# A helical minibinder against a DUF5071 protein

A tryptophan near the N-terminus of our target, a DUF5071 domain-containing protein, offered a broad aromatic ring right beside a phenylalanine. Let us follow a 64-residue minibinder as it was changed around that pair and across the rest of the site. None of these binders was made or assayed, so every structure and binding effect is a prediction.

The target: MSQPEWFDWAQSERKVSDYLQEQDPLLFTAICQLLFDCNPMVIPLMTEPQGYAPEVGSILRILPQCQSEDDVREVLHNVFIQWFSAEFAGSPGQYGEAANKLWALWVSQQSE

The starting binder: MTKKEIFIKAMKLGQENIDELIDFVKDVLKESSDEEFKQAIRKVLGHFLANVPGISDETLKLLN

This is the structural model for those sequences.
Amino acid sequence: MSQPEWFDWAQSERKVSDYLQEQDPLLFTAICQLLFDCNPMVIPLMTEPQGYAPEVGSILRILPQCQSEDDVREVLHNVFIQWFSAEFAGSPGQYGEAANKLWALWVSQQSE
Amino acid sequence: MTKKEIFIKAMKLGQENIDELIDFVKDVLKESSDEEFKQAIRKVLGHFLANVPGISDETLKLLN
């Protein structure tokens, strides 16, 4: 095989992220800003909100299946585990603030 | 350096200079025996590499 599985996975997720950003750039950017402001890993890793673009793409792919704020919290935590590992992603509770804000944003988009 | 410090440094390098990140990751992969940690560090590269054309197949082999 010419390419490692971790690289193929990341490229695939990034391609989906790019597509989702093109489909709704305002929503995509709002979620990037939300994650940047909440800093759920408690480590200020990003210098700008767009650094979260890979994670936002992974989140948006699953977000339409969420039926509650708690579902959103689980999606956020799992996406961060997937990208950063369980060690650095931390506990599910760390994602509560981001989940609250993201769920509110998502519901507001659906009411139009 | 602790694993957390290594992770933070890798994230900072990815935002500043991808070539330096690649070199740093090569060193981490040579020195660590923790496969779960090494995979997390490889994924830091994945986080930044998708928008940078030009990483060679040879370089990718060294990172596996």
């Amino acid at each position: 095989m010419s390419q490692p599985e971790w690289f193929d996975w990341a490229q695939s997720e990034r391609k989906v992220s790019d597509y989702l950003q093109e489909q709704d750039p305002l929503l995509f950017t709002a979620i990037c800003q939300l994650l940047f402001d909440c800093n759920p890993m408690v480590i200020p890793l990003m210098t700008e909100p767009q650094g979260y673009a890979p994670e936002v793409g992974s989140i948006l792919r699953i977000l339409p299946q969420c039926q509650s704020e708690d579902d959103v919290r689980e999606v956020l935590h799992n996406v961060f585990i997937q990208w950063f590992s369980a060690e650095f992603a931390g506990s599910p509770g760390q994602y509560g603030e981001a989940a609250n804000k993201l769920w509110a944003l998502w519901v507001s988009q659906q009411s139009e | 350096m602790t694993k957390k410090e290594i992770f933070i440094k890798a994230m900072k390098l990815g935002q500043e200079n991808i070539d330096e990140l690649i070199d740093f990751v090569k060193d981490v992969l040579k020195e660590s025996s923790d496969e779960e940690f090494k995979q997390a560090i490889r994924k830091v590269l994945g986080h930044f590499l998708a928008n940078v054309p030009g990483i060679s197949d040879e370089t990718l082999k060294l990172l596996n």

In the starting model, the binder's first helix lay along target residues I43 to T47 and reached the target's F84 and F88. Its third helix spanned the site from target F88 to that tryptophan, W6, while a loop and the fourth helix covered target F7 and P4. Each mutant was compared with the parent sequence, meaning the best design at that point.

## Around the rim of the site

We began with L to Q at position 63, and predicted binding was essentially unchanged. The leucine, in the fourth helix, had only grazed target W6, whereas glutamine rested against target W6 and F7. A polar amide may have gained little from lying on those rings, and the change was dropped.

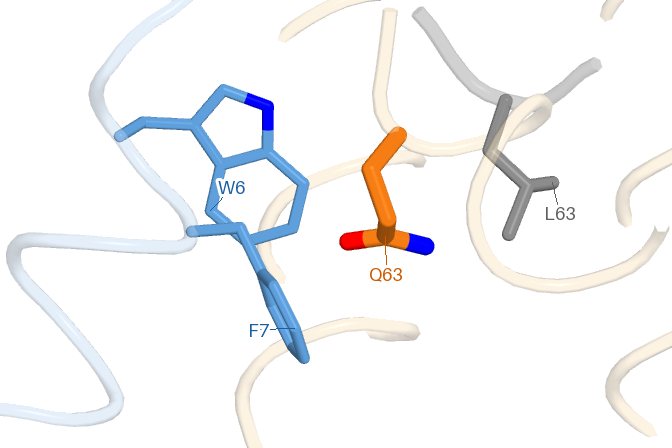
L to Q at position 63, with the old side chain in gray, the new one in orange, and target W6 and F7 in blue. These views use one predicted model apiece and draw its polar contacts as dashes; the text follows the consensus of the predictions, so the two can differ.

In the first helix, I to F at position 8 also left predicted binding about where it was. Both side chains leaned on target I43, so the larger ring found no new partner. Isoleucine stayed.

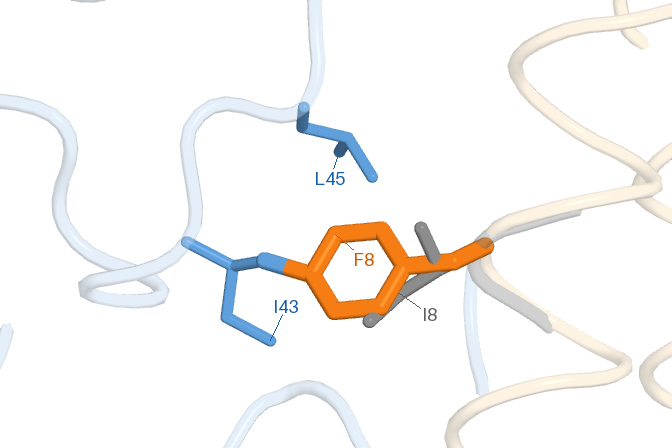
I to F at position 8, beside target I43 and L45.

Next came N to D at position 51, in the loop after the third helix, with no real effect on predicted binding. Asparagine had brushed target R14, and aspartate formed a salt bridge with it. Charges must shed water to pair up, which may have cancelled the benefit. The parent sequence stood.

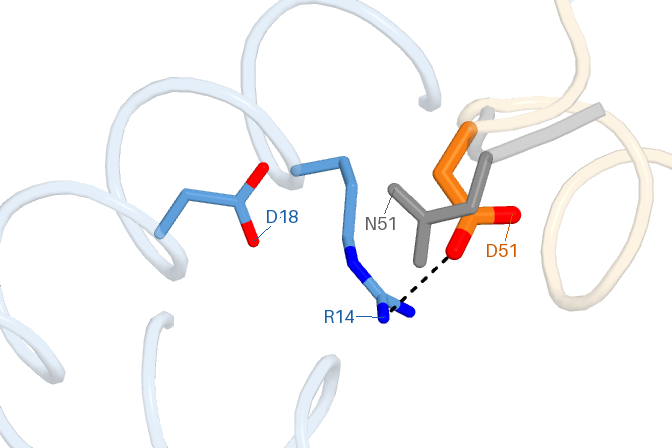
N to D at position 51, with target R14 and D18.

## The target's N-terminal helix

With L to F at position 60, predicted binding held level. Leucine had touched target P4, W6 and F7 from the fourth helix, while phenylalanine kept P4 and F7 but let go of W6. The extra bulk reached nothing new, and it was not kept.

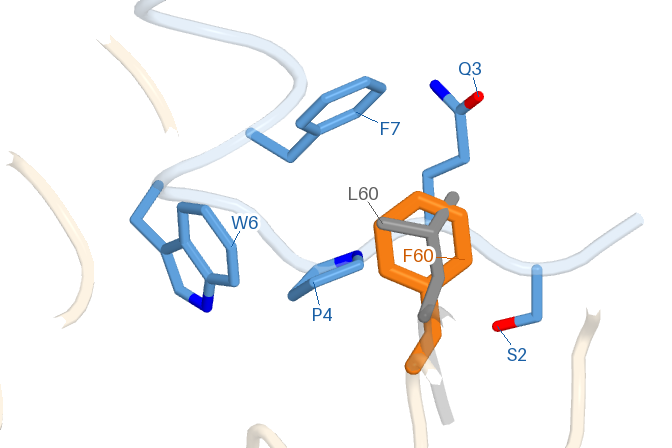
L to F at position 60, among target P4, W6 and F7.

L to F at position 63 made predicted binding far stronger. Where leucine had hardly reached target W6, phenylalanine settled against target P4, W6 and F7. The binder's L45 and L60 gave up target W6, while its first helix added contacts with target I43, P44 and T47. Recall that glutamine had also reached the aromatic pair, to no effect. The likely difference was a large, flat, nonpolar surface to bury against those rings. This mutant became the parent sequence.

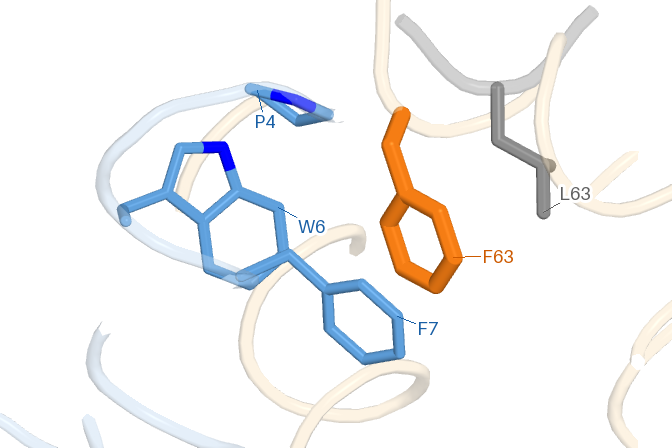
L to F at position 63, facing target P4, W6 and F7.

On that background, R to L at position 42 gave stronger predicted binding. Arginine had lain against target W6 from the third helix. Leucine met target Q3 instead, and the binder's Q39 began hydrogen bonding to Q3, although binder K43 lost its bond to the backbone of target Q82. Removing a long, charged side chain perhaps let this helix sit more comfortably near the target's N-terminus. The change was carried forward.

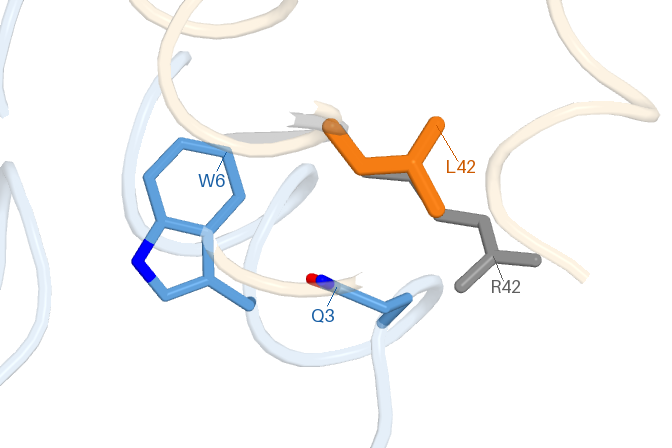
R to L at position 42, near target Q3 and W6.

Predicted binding was stronger again after Q to M at position 39, one helical turn away. Methionine surrendered those new hydrogen bonds, but still touched target Q3 and extended to target W6. Binder K43 also came against target W83. A flexible, nonpolar chain on the tryptophan was apparently worth more than hydrogen bonds that water could also supply. M39 joined the parent sequence.

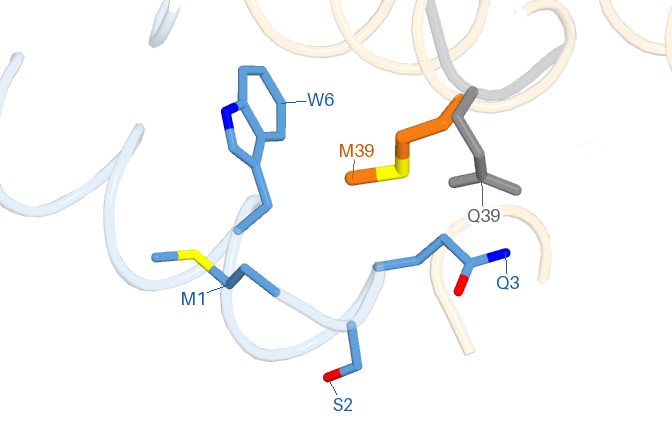
Q to M at position 39, with target M1, S2, Q3 and W6.

## The binder's loop and first helix

N to Y at position 51 made predicted binding far weaker. Asparagine by now rested on target R14. Tyrosine went instead to target A53 and P54, hydrogen bonding to the backbone of target Q50 and A53. The binder shifted its pose, and its I55 came off target F7. Since aspartate had been tolerated here earlier, the ring's size was the likelier problem. Asparagine was retained.

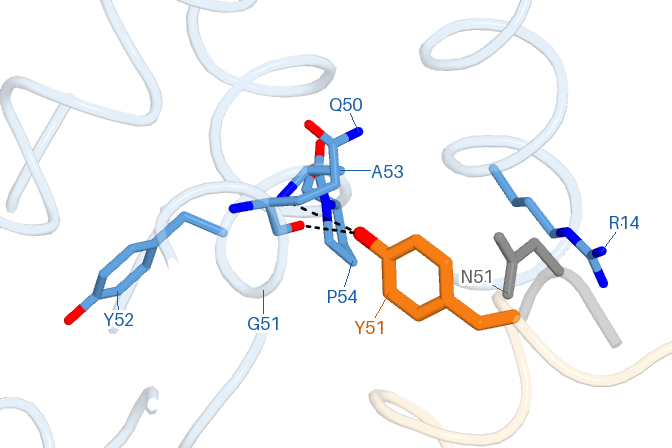
N to Y at position 51, with the old binder overlaid on the new pose beside target R14 and Q50 to P54.

For F to I at position 7 of the binder, predicted binding was much weaker. This first-helix phenylalanine had bridged target M41, I43, F84 and F88, but isoleucine reached only F88. Across the site, binder M39 lost target Q3 and W6. A shorter, branched side chain probably could not fill so wide a hydrophobic patch, and the ring stayed.

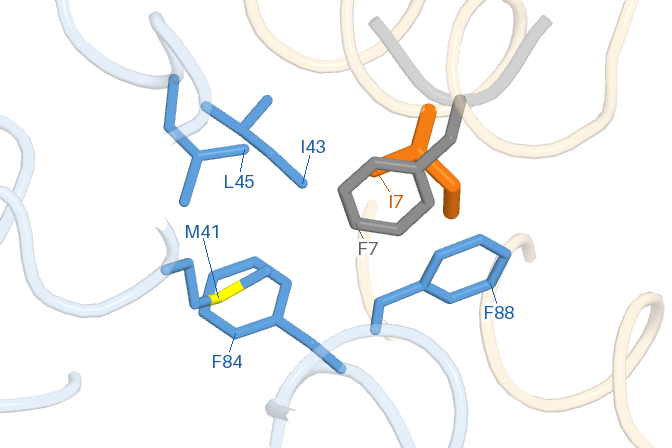
F to I at binder position 7, among target M41, I43, L45, F84 and F88.

Back in the loop, I to R at position 55 produced far weaker predicted binding. Isoleucine had covered the target's F7. Arginine found no lasting partner, and binder L49 left that ring as well, though binder T59 moved onto it. The charge seems to have disrupted a nonpolar cluster, and the mutant was set aside.

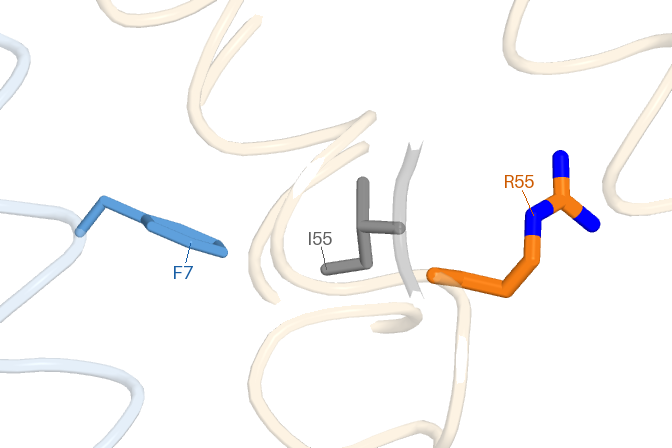
I to R at position 55, next to target F7.

## Around target F88

F to A at position 37, in the third helix, weakened predicted binding. Phenylalanine had lain against target F88, while alanine's methyl group made no stable contact with the target. Binder F7 also lost target M41 and I43. A new salt bridge between binder K3 and target E87 evidently did not compensate.

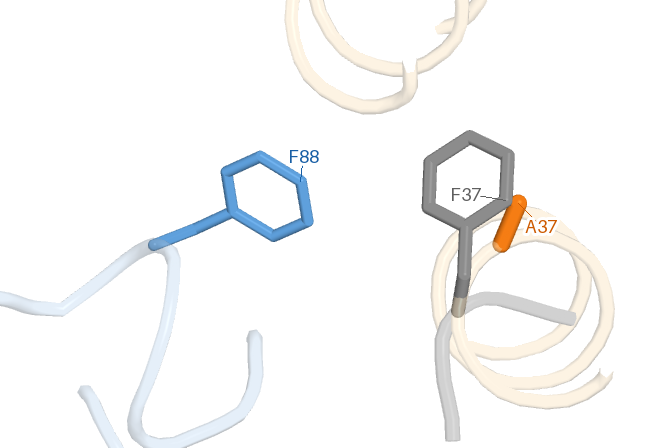
F to A at position 37, opposite target F88.

What about F to W at position 37? Predicted binding was weaker here too. Tryptophan kept the contact with target F88, but binder F7 slipped off target M41, and binder Q15 fitted less closely against target T47. Together these mutants suggested that phenylalanine was about the size the space allowed, and it remained.

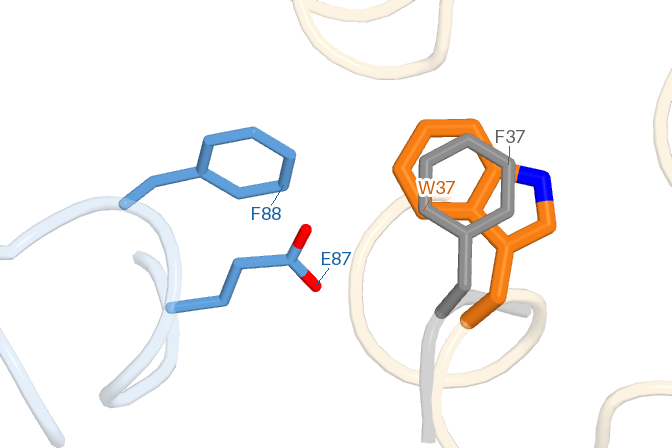
F to W at position 37, with target E87 and F88.

Near the start of the first helix, K to L at position 3 led to weaker predicted binding. Either side chain only skimmed target E87 and F88, so the direct contacts did not explain it. Lysine may have offered a longer-range attraction to the glutamate, and it was kept.

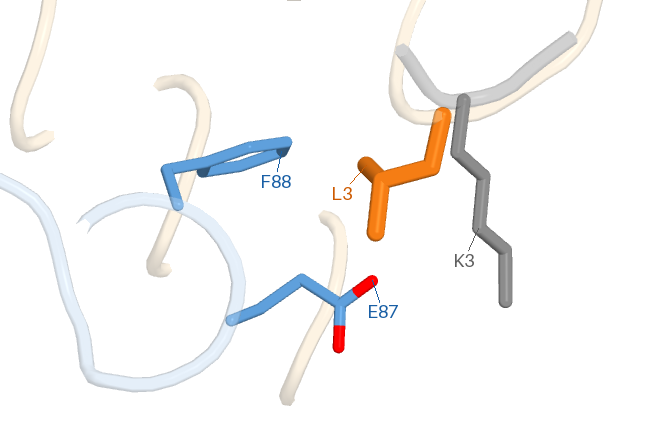
K to L at position 3, near target E87 and F88.

The mutant with A to I at position 40 was also predicted to bind more weakly. Alanine had touched target F88, and isoleucine added target S85 and E87. Yet binder F7 lost target I43, and binder K43 lost target W83. The added bulk may have propped the third helix away from more useful contacts, so the parent sequence was unchanged.

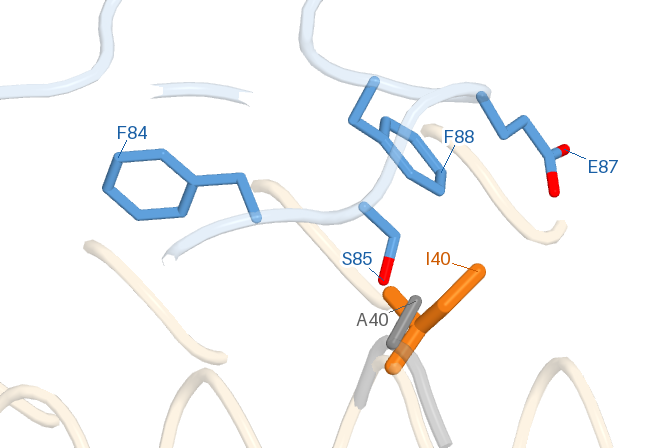
A to I at position 40, beside target F84, S85, E87 and F88.

## The target's central loop and tryptophans

I to T at position 8 made little difference to predicted binding. Threonine held on to target I43 while losing isoleucine's contact with target P44. With phenylalanine also neutral earlier, this position looked tolerant of both size and polarity. The change was not adopted.

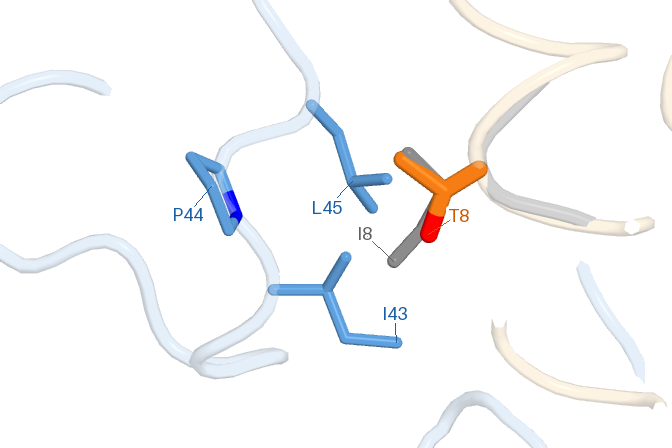
I to T at position 8, along target I43, P44 and L45.

K to Y at position 43, in the binder's third helix, left predicted binding far weaker. Lysine had stretched between target W6 and W83. Tyrosine contacted target W6 and W9 and abandoned W83, while binder M39 lost target Q3 and binder A40 lost target F88. A rigid ring presumably could not follow the flexible lysine's path.

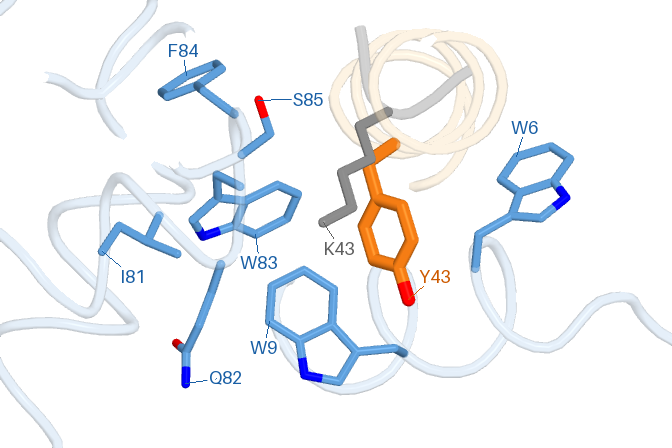
K to Y at position 43, with target W6, W9, Q82 and W83.

With K to N at position 43, predicted binding was likewise much weaker. Asparagine hydrogen bonded to the backbone of target Q82 but reached neither W6 nor W83. Binder L42, L45 and L49 moved onto target W6 as binder M39 left it. Both replacements removed a positive charge and a long, slender chain, so either loss could have mattered. Neither was kept.

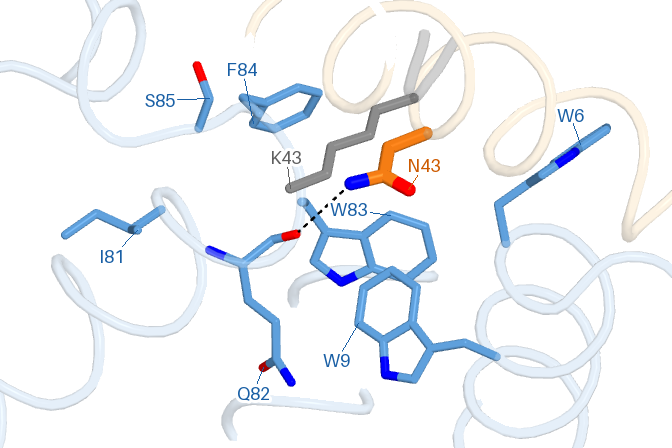
K to N at position 43, with target W6, W9 and I81 to S85.

## The whole interface

The best design combined L to F at position 63, R to L at position 42 and Q to M at position 39. Its predicted binding was far stronger than the starting binder's, and its interface was modelled with confidence.

Its sequence: MTKKEIFIKAMKLGQENIDELIDFVKDVLKESSDEEFKMAILKVLGHFLANVPGISDETLKLFN

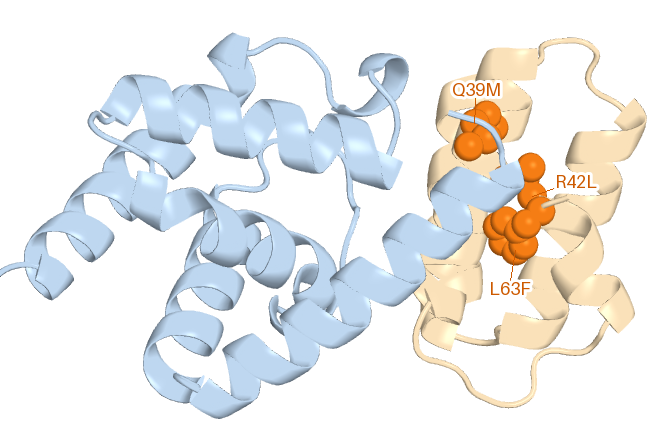
The final complex, with the target in pale blue, the binder in pale orange, and side chains that differ from the start as orange spheres.

So what did this target want? Around its W6 and F7, the predictions favored nonpolar cover from the binder: phenylalanine at 63, isoleucine at 55, methionine at 39 and, beside target Q3, leucine at 42. Around the target's F84 and F88, they favored phenylalanines at binder positions 7 and 37, with a small alanine at 40. Between those patches, they preferred lysine at 43. Binder M11, Q15 and H47 also lay in the interface, the latter two hydrogen bonding to target T47 and E55 respectively, but they were never varied.

The predictions argued against a bulky ring at binder position 51, arginine at 55, extra size at 37 or 40, smaller side chains at 7 or 37, and the replacements tried for the lysines at 3 and 43. Above all, they favored side chains that fitted the target's aromatic surfaces while leaving those anchoring positions in place.